# Designing a minibinder against a bacterial MEKHLA domain-containing protein

Target sequence: MRSIEETRILLDLIDLSFLRRTGVALPVPPGVPDRYDWLHREAPYSLLSHDTAADPVFTYVNEMALHSFGYGYSEMLSLPSRLSAGPADQAERNRLLAQVRQNGIAFNYEGLRRTKNGNTFQIYDGIIWVVEDQERKVIGQAALFWPTDALRPDWWNIPGPK

Starting binder: DELEEIVEFLSKHLSIDVLIEILDRLARILRRRLENGDGDSDDEQKEINRLARFVVRKLKEQGVEPIEIVTVVGKIILFILRFRSRRNQ

Here is the predicted structure of the unmutated complex.
Amino acid sequence: MRSIEETRILLDLIDLSFLRRTGVALPVPPGVPDRYDWLHREAPYSLLSHDTAADPVFTYVNEMALHSFGYGYSEMLSLPSRLSAGPADQAERNRLLAQVRQNGIAFNYEGLRRTKNGNTFQIYDGIIWVVEDQERKVIGQAALFWPTDALRPDWWNIPGPK
Amino acid sequence: DELEEIVEFLSKHLSIDVLIEILDRLARILRRRLENGDGDSDDEQKEINRLARFVVRKLKEQGVEPIEIVTVVGKIILFILRFRSRRNQ
């Protein structure tokens, strides 16, 4: 199990990798006492990552993601990310993979995801990006997505495809 | 508690009538979650979306900063998702 310090280091890399790709940090209210505690516990969006293994396993999940998917924390951090996928549109999957390969980031990550109980839920306006360590070595891939279309980023000023 | 934080924030910005409507909608979602468990996610997500849209609109009308709006709506959604059936109390 990853320690609290290891989790904060990984979350810092996820955050920094997002900033490098977009030019803006993940959206956190100004003045929060602990940015990474807010991202983990309070963020109104799911934030998660997986490793680079051939069958990638989740390496980080925040509380919105954890409760949206319905797994226990330890359980989700041993889960292959493919098991959370909903019914796939292969063309959409290929588009996202191509964008990540080409640009290190993909926008409009949307669709159905699958909970532990086999139910599905819609994710909205998601973003996928490559996570690098401090030496710029790729260590995984992160995703951010919203639980509702009411919180879409038109109020959150993120550069993205037009 | 989490609900108290949500109500405290909403009451600072919204009229009592609007607050009551939000709480009524929230209560209906929670009742269905208790009755159905986690099995009816499509209808639940639609109701959560309607509640979220209503809260966003009302807070925007009061000039609340976008990130604060997103934060409190996120708290509402997390409260719903954490809410569990207590069949064997």

All structures and binding outcomes here are computed, and none has been checked by experiment.

## Trial 1

Q: What happens with R53L in binder helix 3, plus I77E and R82N in helix 4?

A: Predicted binding is greatly reduced, so the starting design remains the reference. There, Arg53 and Arg82 form salt bridges with the target's Asp149 and Glu63, while Ile77 packs against its Met64 and Pro147. The variant has no reliable pose. Removing both positive charges and putting an acid on a nonpolar patch could each contribute.

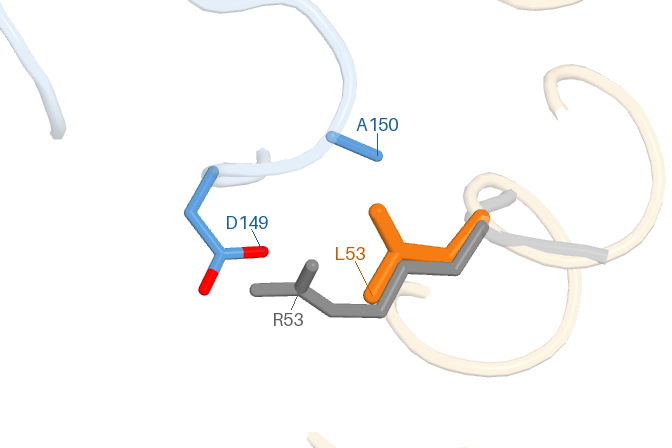
R53L near target Asp149 and Ala150, overlaid on the earlier pose, with the old side chain gray, the new orange and target residues blue. Each close-up shows one of several predicted models, with close polar atoms joined by dashes; some don't hold up in repeat predictions, and the text doesn't count them.

## Trial 2

Q: Does R25Q, in binder helix 2, matter?

A: Predicted binding is essentially unchanged, and the reference stays. Neither arginine nor glutamine keeps a steady contact with the target, which probably explains the indifference.

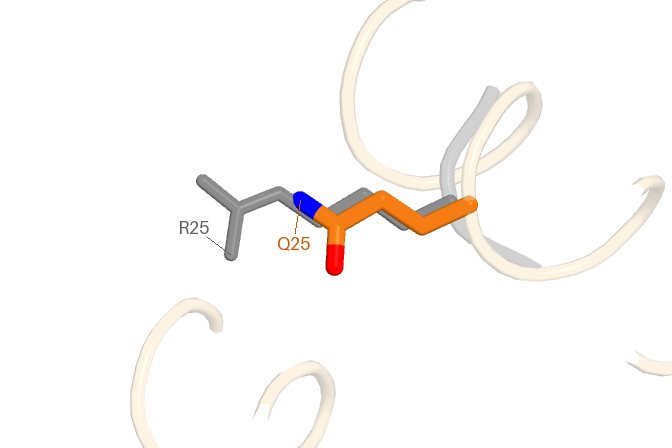
R25Q, with no target residue close enough to draw.

## Trial 3

Q: How does Q45W, in helix 3, fare?

A: The modelled interaction gets stronger, making this the new reference. Gln45 packs on target Phe121 and Gln122 and hydrogen-bonds to the backbone of Gln122 and Pro147. Trp45 gives up those bonds and rests against Phe121 and Pro147. A broad aromatic face plausibly suits these rings well enough to offset that loss, along with the loss of binder Asn49's bond to target Tyr124 and binder Ile77's contact with Pro147.

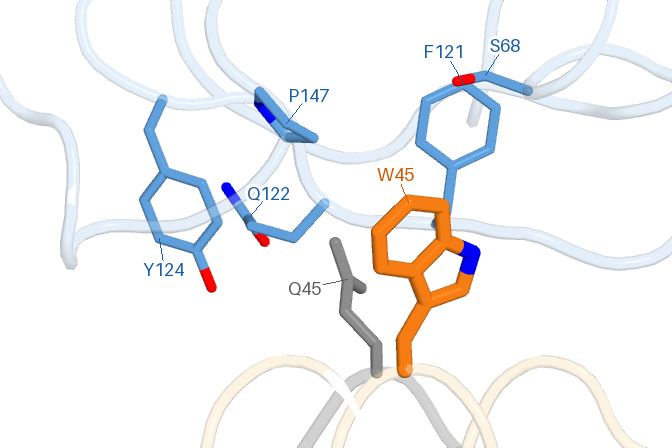
Q45W among target Phe121, Gln122 and Pro147.

## Trial 4

Q: What about W45S and A52D in helix 3, with R82E in helix 4?

A: Predicted affinity falls sharply, and no dependable pose emerges. The mutations remove the ring that lies on target Phe121, put an acid where Ala52 grazes target Thr148 and Ala150, and reverse the charge facing target Glu63. Any of these might be responsible, and none is kept.

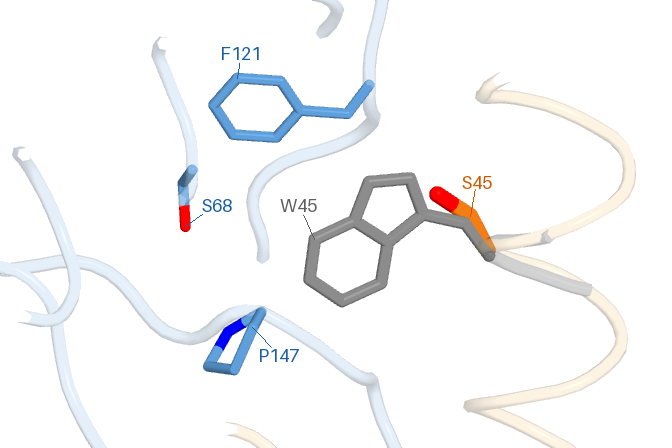
W45S near target Phe121 and Pro147, overlaid on the earlier pose.

## Trial 5

Q: What follows from N36T in helix 2, with V70A and T71V in helix 4?

A: Predicted binding is improved, and all three enter the reference. Position 36 has no steady target contact either way. Val70 packs on target Pro44, Trp146, Leu151 and Trp155, whereas Ala70 only brushes Pro44, Leu151 and Trp155. Val71, like the threonine, grazes target Pro29 and Trp38.

Elsewhere, binder Val56 gains packing on target Ala150 and binder Lys75 a salt bridge to target Glu42, though binder Leu78 leaves Glu42. The helices may settle differently, but no single mutation can be credited.

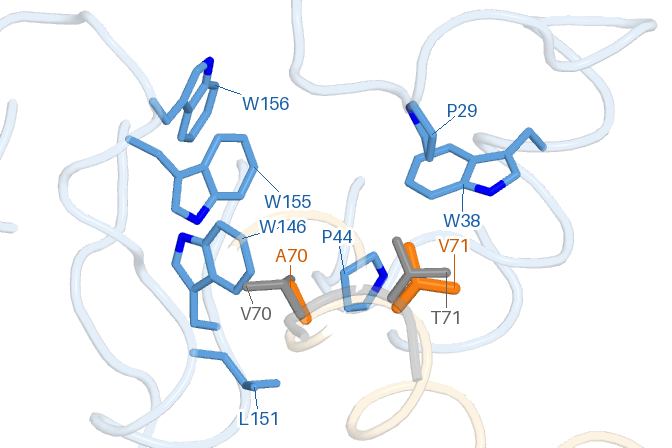
V70A and T71V near target Pro29, Trp38, Pro44, Leu151 and Trp155.

## Trial 6

Q: What does N49H do in helix 3?

A: Predicted affinity holds about level, so Asn49 stays. Histidine trades a hydrogen bond to target Thr148 for packing on Tyr124, while still touching Thr148. Binder Lys75 also loses its salt bridge. The gains and losses may cancel.

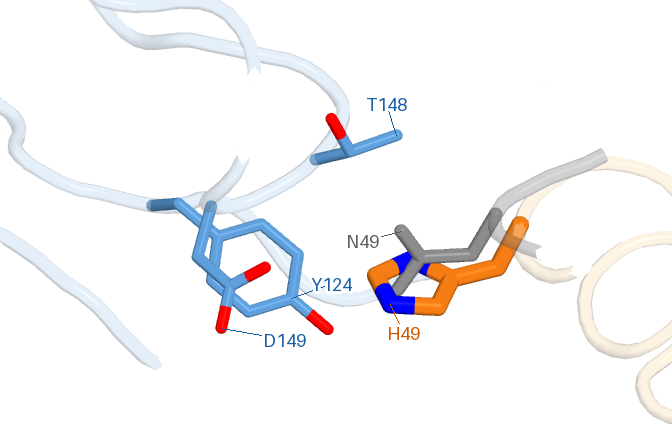
N49H beside target Tyr124 and Thr148.

## Trial 7

Q: How do W45Y and N49K in helix 3 combine with K75A in helix 4?

A: The variant is far inferior by the score and is set aside. Tyr45 still packs on target Phe121, but exchanges packing on Pro147 for hydrogen bonds to the Gln122 and Pro147 backbone. Lys49 bonds to target Tyr124 instead of Thr148, and Ala75 cannot bridge to target Glu42. That bridge also vanishes in trial 6 at no evident cost, so these contacts do not readily explain so large a drop.

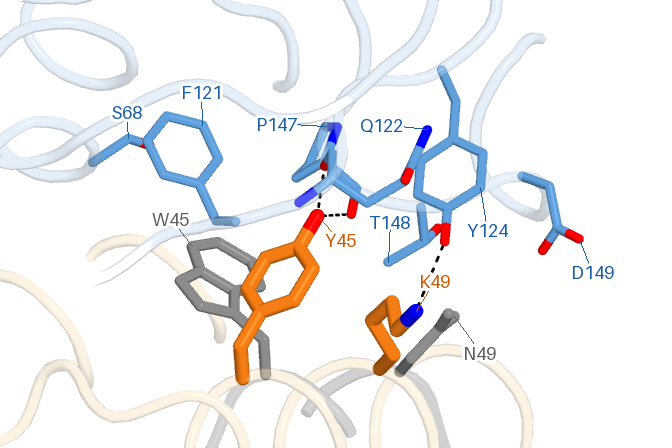
W45Y and N49K near target Phe121, Gln122, Tyr124, Pro147 and Thr148.

## Trial 8

Q: What is the effect of I67F, in helix 4?

A: This mutation is predicted to boost binding and joins the reference. Ile67 touches target Pro29 and Trp155; Phe67 keeps both and also reaches Pro27, Val28 and Trp38. The flat ring seems to fit this hydrophobic patch more fully. Binder Leu78 also regains contact with target Glu42.

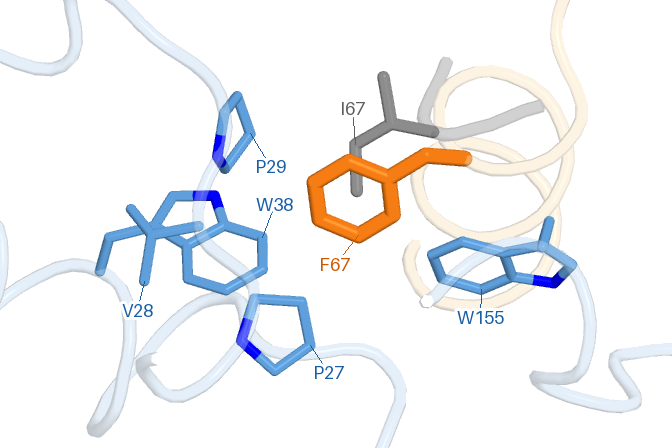
I67F among target Pro27, Val28, Pro29, Trp38 and Trp155.

## Trial 9

Q: What comes of G39P, in the loop before helix 3?

A: The modelled interaction stays much the same, and glycine is retained. Gly39 has no steady partner, and the more rigid proline merely skims target Asn119. Binder Ile77 loses its packing on target Pro147 without apparent cost.

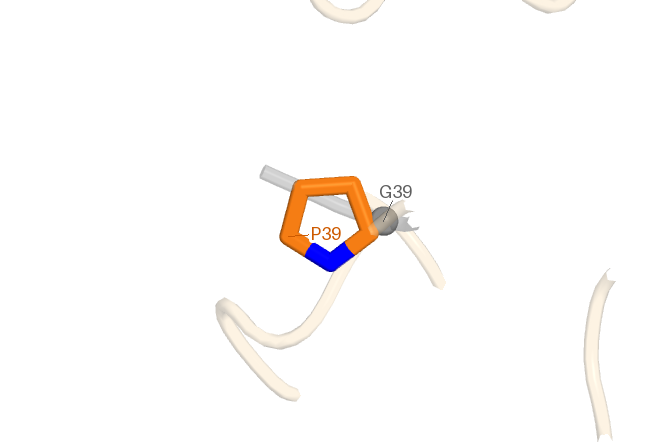
G39P, with no target residue near enough to show.

## Trial 10

Q: And S85E, in the loop after helix 4?

A: Predicted binding is about unchanged, leaving the reference in place. Serine makes no lasting contact, while the longer glutamate lies against target His67. This peripheral contact apparently adds little.

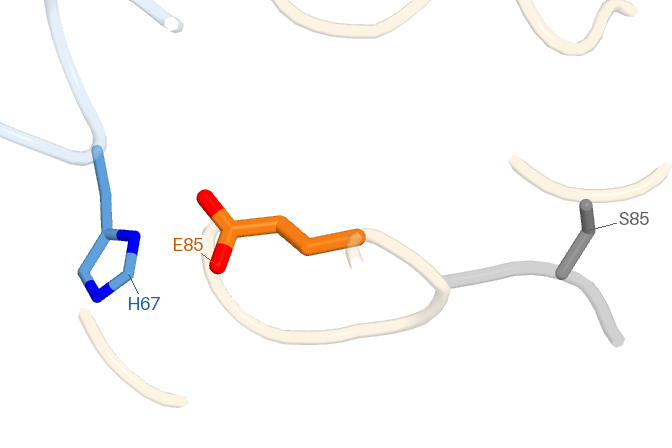
S85E beside target His67, with the old binder overlaid on the new pose.

## Trial 11

Q: What happens with D40H in the loop before helix 3, plus G74F and R82H in helix 4?

A: The modelled interaction gets much weaker, with no trustworthy pose, and the set is dropped. Asp40 only grazes target Asn119. Gly74 sits close to target Pro44 and Met64, where a phenyl ring may not fit. Histidine is shorter than Arg82 and mostly neutral, a doubtful partner for target Glu63. These effects cannot be separated here.

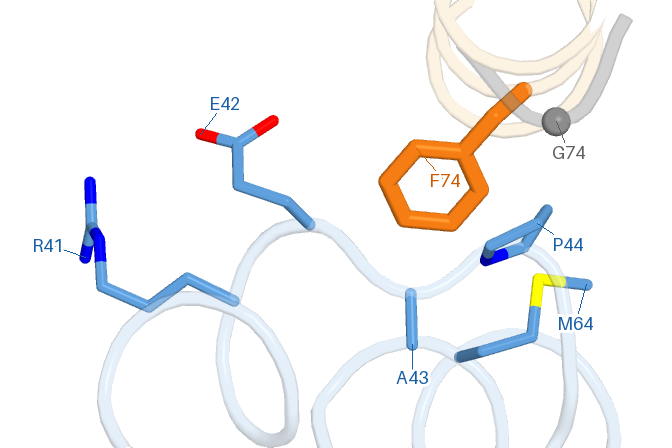
G74F near target Glu42, Pro44 and Met64.

## Trial 12

Q: What does R82Y do on its own?

A: Predicted affinity falls steeply, so Arg82 stays. Arginine hydrogen-bonds to the backbone of target Arg41, bridges to Glu63 and packs on His67; tyrosine keeps only the packing. Binder Val56 and Leu78 also lose contacts. The site appears to favor a long, positive side chain, which may partly explain trials 1, 4 and 11.

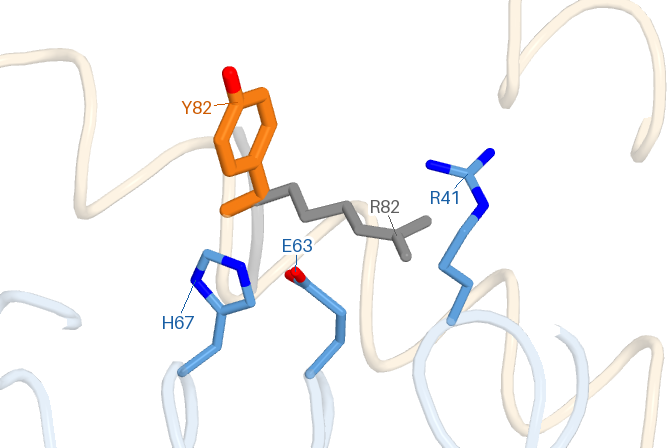
R82Y among target Arg41, Glu63 and His67.

## Trial 13

Q: How does D42E, in binder helix 3, compare?

A: It comes out about even by the score and is not adopted. Aspartate barely reaches target Thr120, while the longer glutamate hydrogen-bonds to it. Such a bond may gain little over bonding to water.

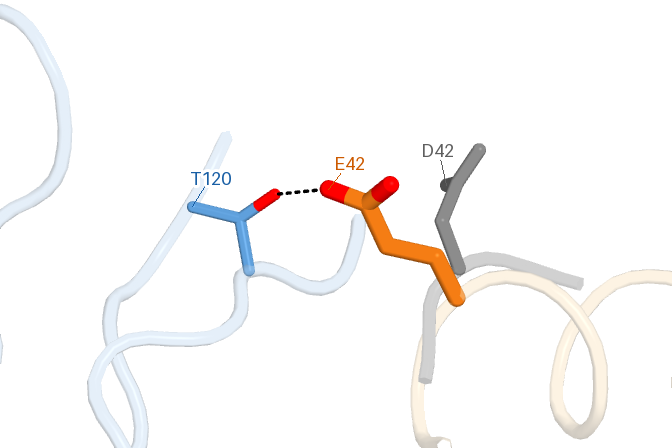
D42E beside target Thr120.

## Trial 14

Q: What about D42W in helix 3, L81A in helix 4 and R84L just beyond it?

A: Together they are predicted to diminish binding greatly, and the reference stands. Trp42 and Leu84 lose their predecessors' light contacts with target Thr120 and His67, respectively. Ala81 still touches His67, but offers less surface than leucine. Binder Trp45, Lys75 and Ile77 also lose target Phe121, Glu42 and Pro147, respectively, suggesting a wider disturbance that cannot be traced to one mutation.

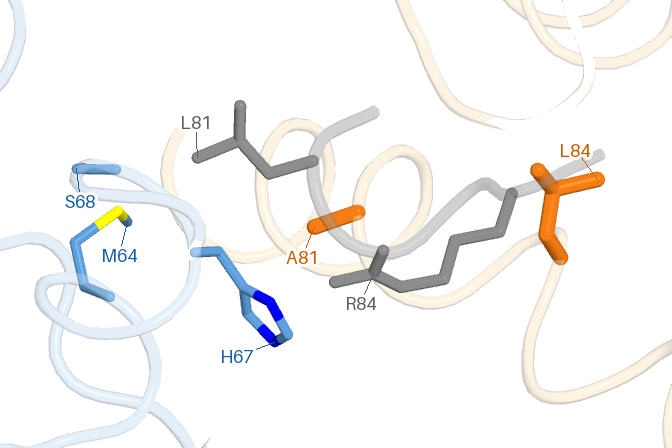
L81A and R84L near target Met64, His67 and Ser68.

## Trial 15

Q: What is the effect of F67W, in helix 4?

A: Predicted binding is reduced, so Phe67 remains. Tryptophan keeps phenylalanine's partners and adds target Pro44, but binder Lys75 and Leu78 both lose target Glu42. The bulkier ring may nudge the helix out of its preferred position.

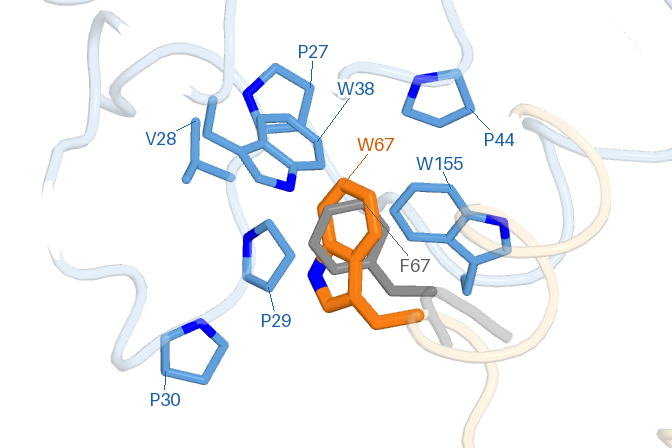
F67W among target Pro27, Val28, Pro29, Trp38, Pro44 and Trp155.

## Trial 16

Q: How does the loop mutation D40R fare with F67L and L78I in helix 4?

A: Predicted affinity is roughly unchanged, and none is carried forward. Leu67 loses target Pro27 and Trp38, while Ile78 keeps target Met64 and swaps Glu42 for His67. Arg40, replacing an aspartate that skims target Asn119, bonds to the His67 backbone and packs on target Thr115. Binder Ala70 and Val71 now pack on target Pro44. These gains may compensate even for binder Arg82 losing its polar contacts.

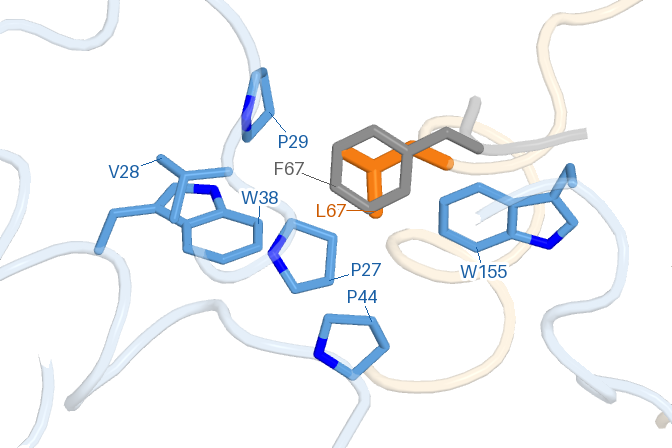
F67L near target Pro27, Val28, Pro29, Trp38 and Trp155.

## Trial 17

Q: What does D38R do in the loop before helix 3?

A: The modelled interaction is about as strong as before, and the reference is kept. Both side chains only brush target Asn117, so charge probably matters little here.

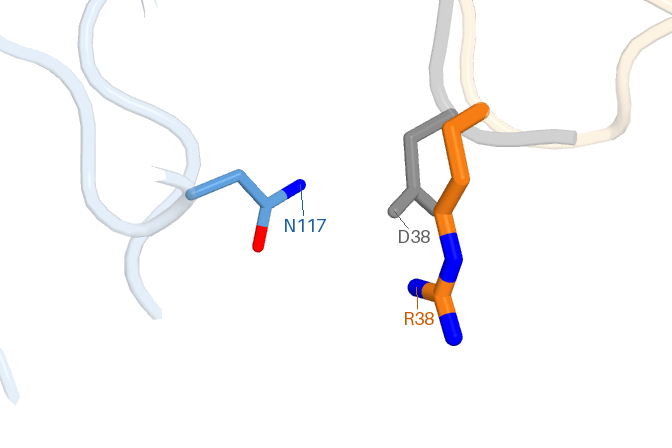
D38R near target Asn117.

## What the target wants

The best design is the trial 8 reference, carrying N36T, Q45W, I67F, V70A and T71V. Its modelled interface is confident, and its predicted binding is far better than the start's.

Final binder: DELEEIVEFLSKHLSIDVLIEILDRLARILRRRLETGDGDSDDEWKEINRLARFVVRKLKEQGVEPFEIAVVVGKIILFILRFRSRRNQ

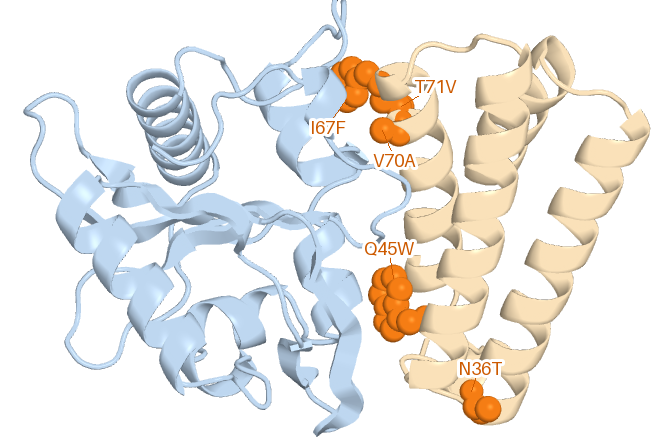
The final complex, with the target pale blue, the binder pale orange and the mutated side chains as orange spheres.

The predictions favor aromatic anchors on binder helices 3 and 4: Trp45 against target Phe121 and Pro147, and Phe67 in the patch formed by target Pro27, Val28, Pro29, Trp38 and Trp155. They also favor a long, positive Arg82 facing target Glu63 and the Arg41 backbone.

Around these, nonpolar binder residues Val56, Pro66, Val73, Ile77, Leu78 and Leu81 cover target Ala150, Trp155, Leu151, Pro147, Met64 and His67. Binder Asn49, Arg53 and Lys75 supply polar partners for target Thr148, Asp149 and Glu42, though their individual worth is less certain. Ala70 and Val71 are supported only as a group with Thr36.

The predictions argue against tryptophan at binder position 67 and tyrosine at 82. More tentatively, since these changes come only in combinations, they disfavor bulk at 74, an acid at 77 and small side chains at 45 or 81. The single mutations tried at peripheral binder positions 25, 38, 39, 42 and 85 leave predicted binding about where it is.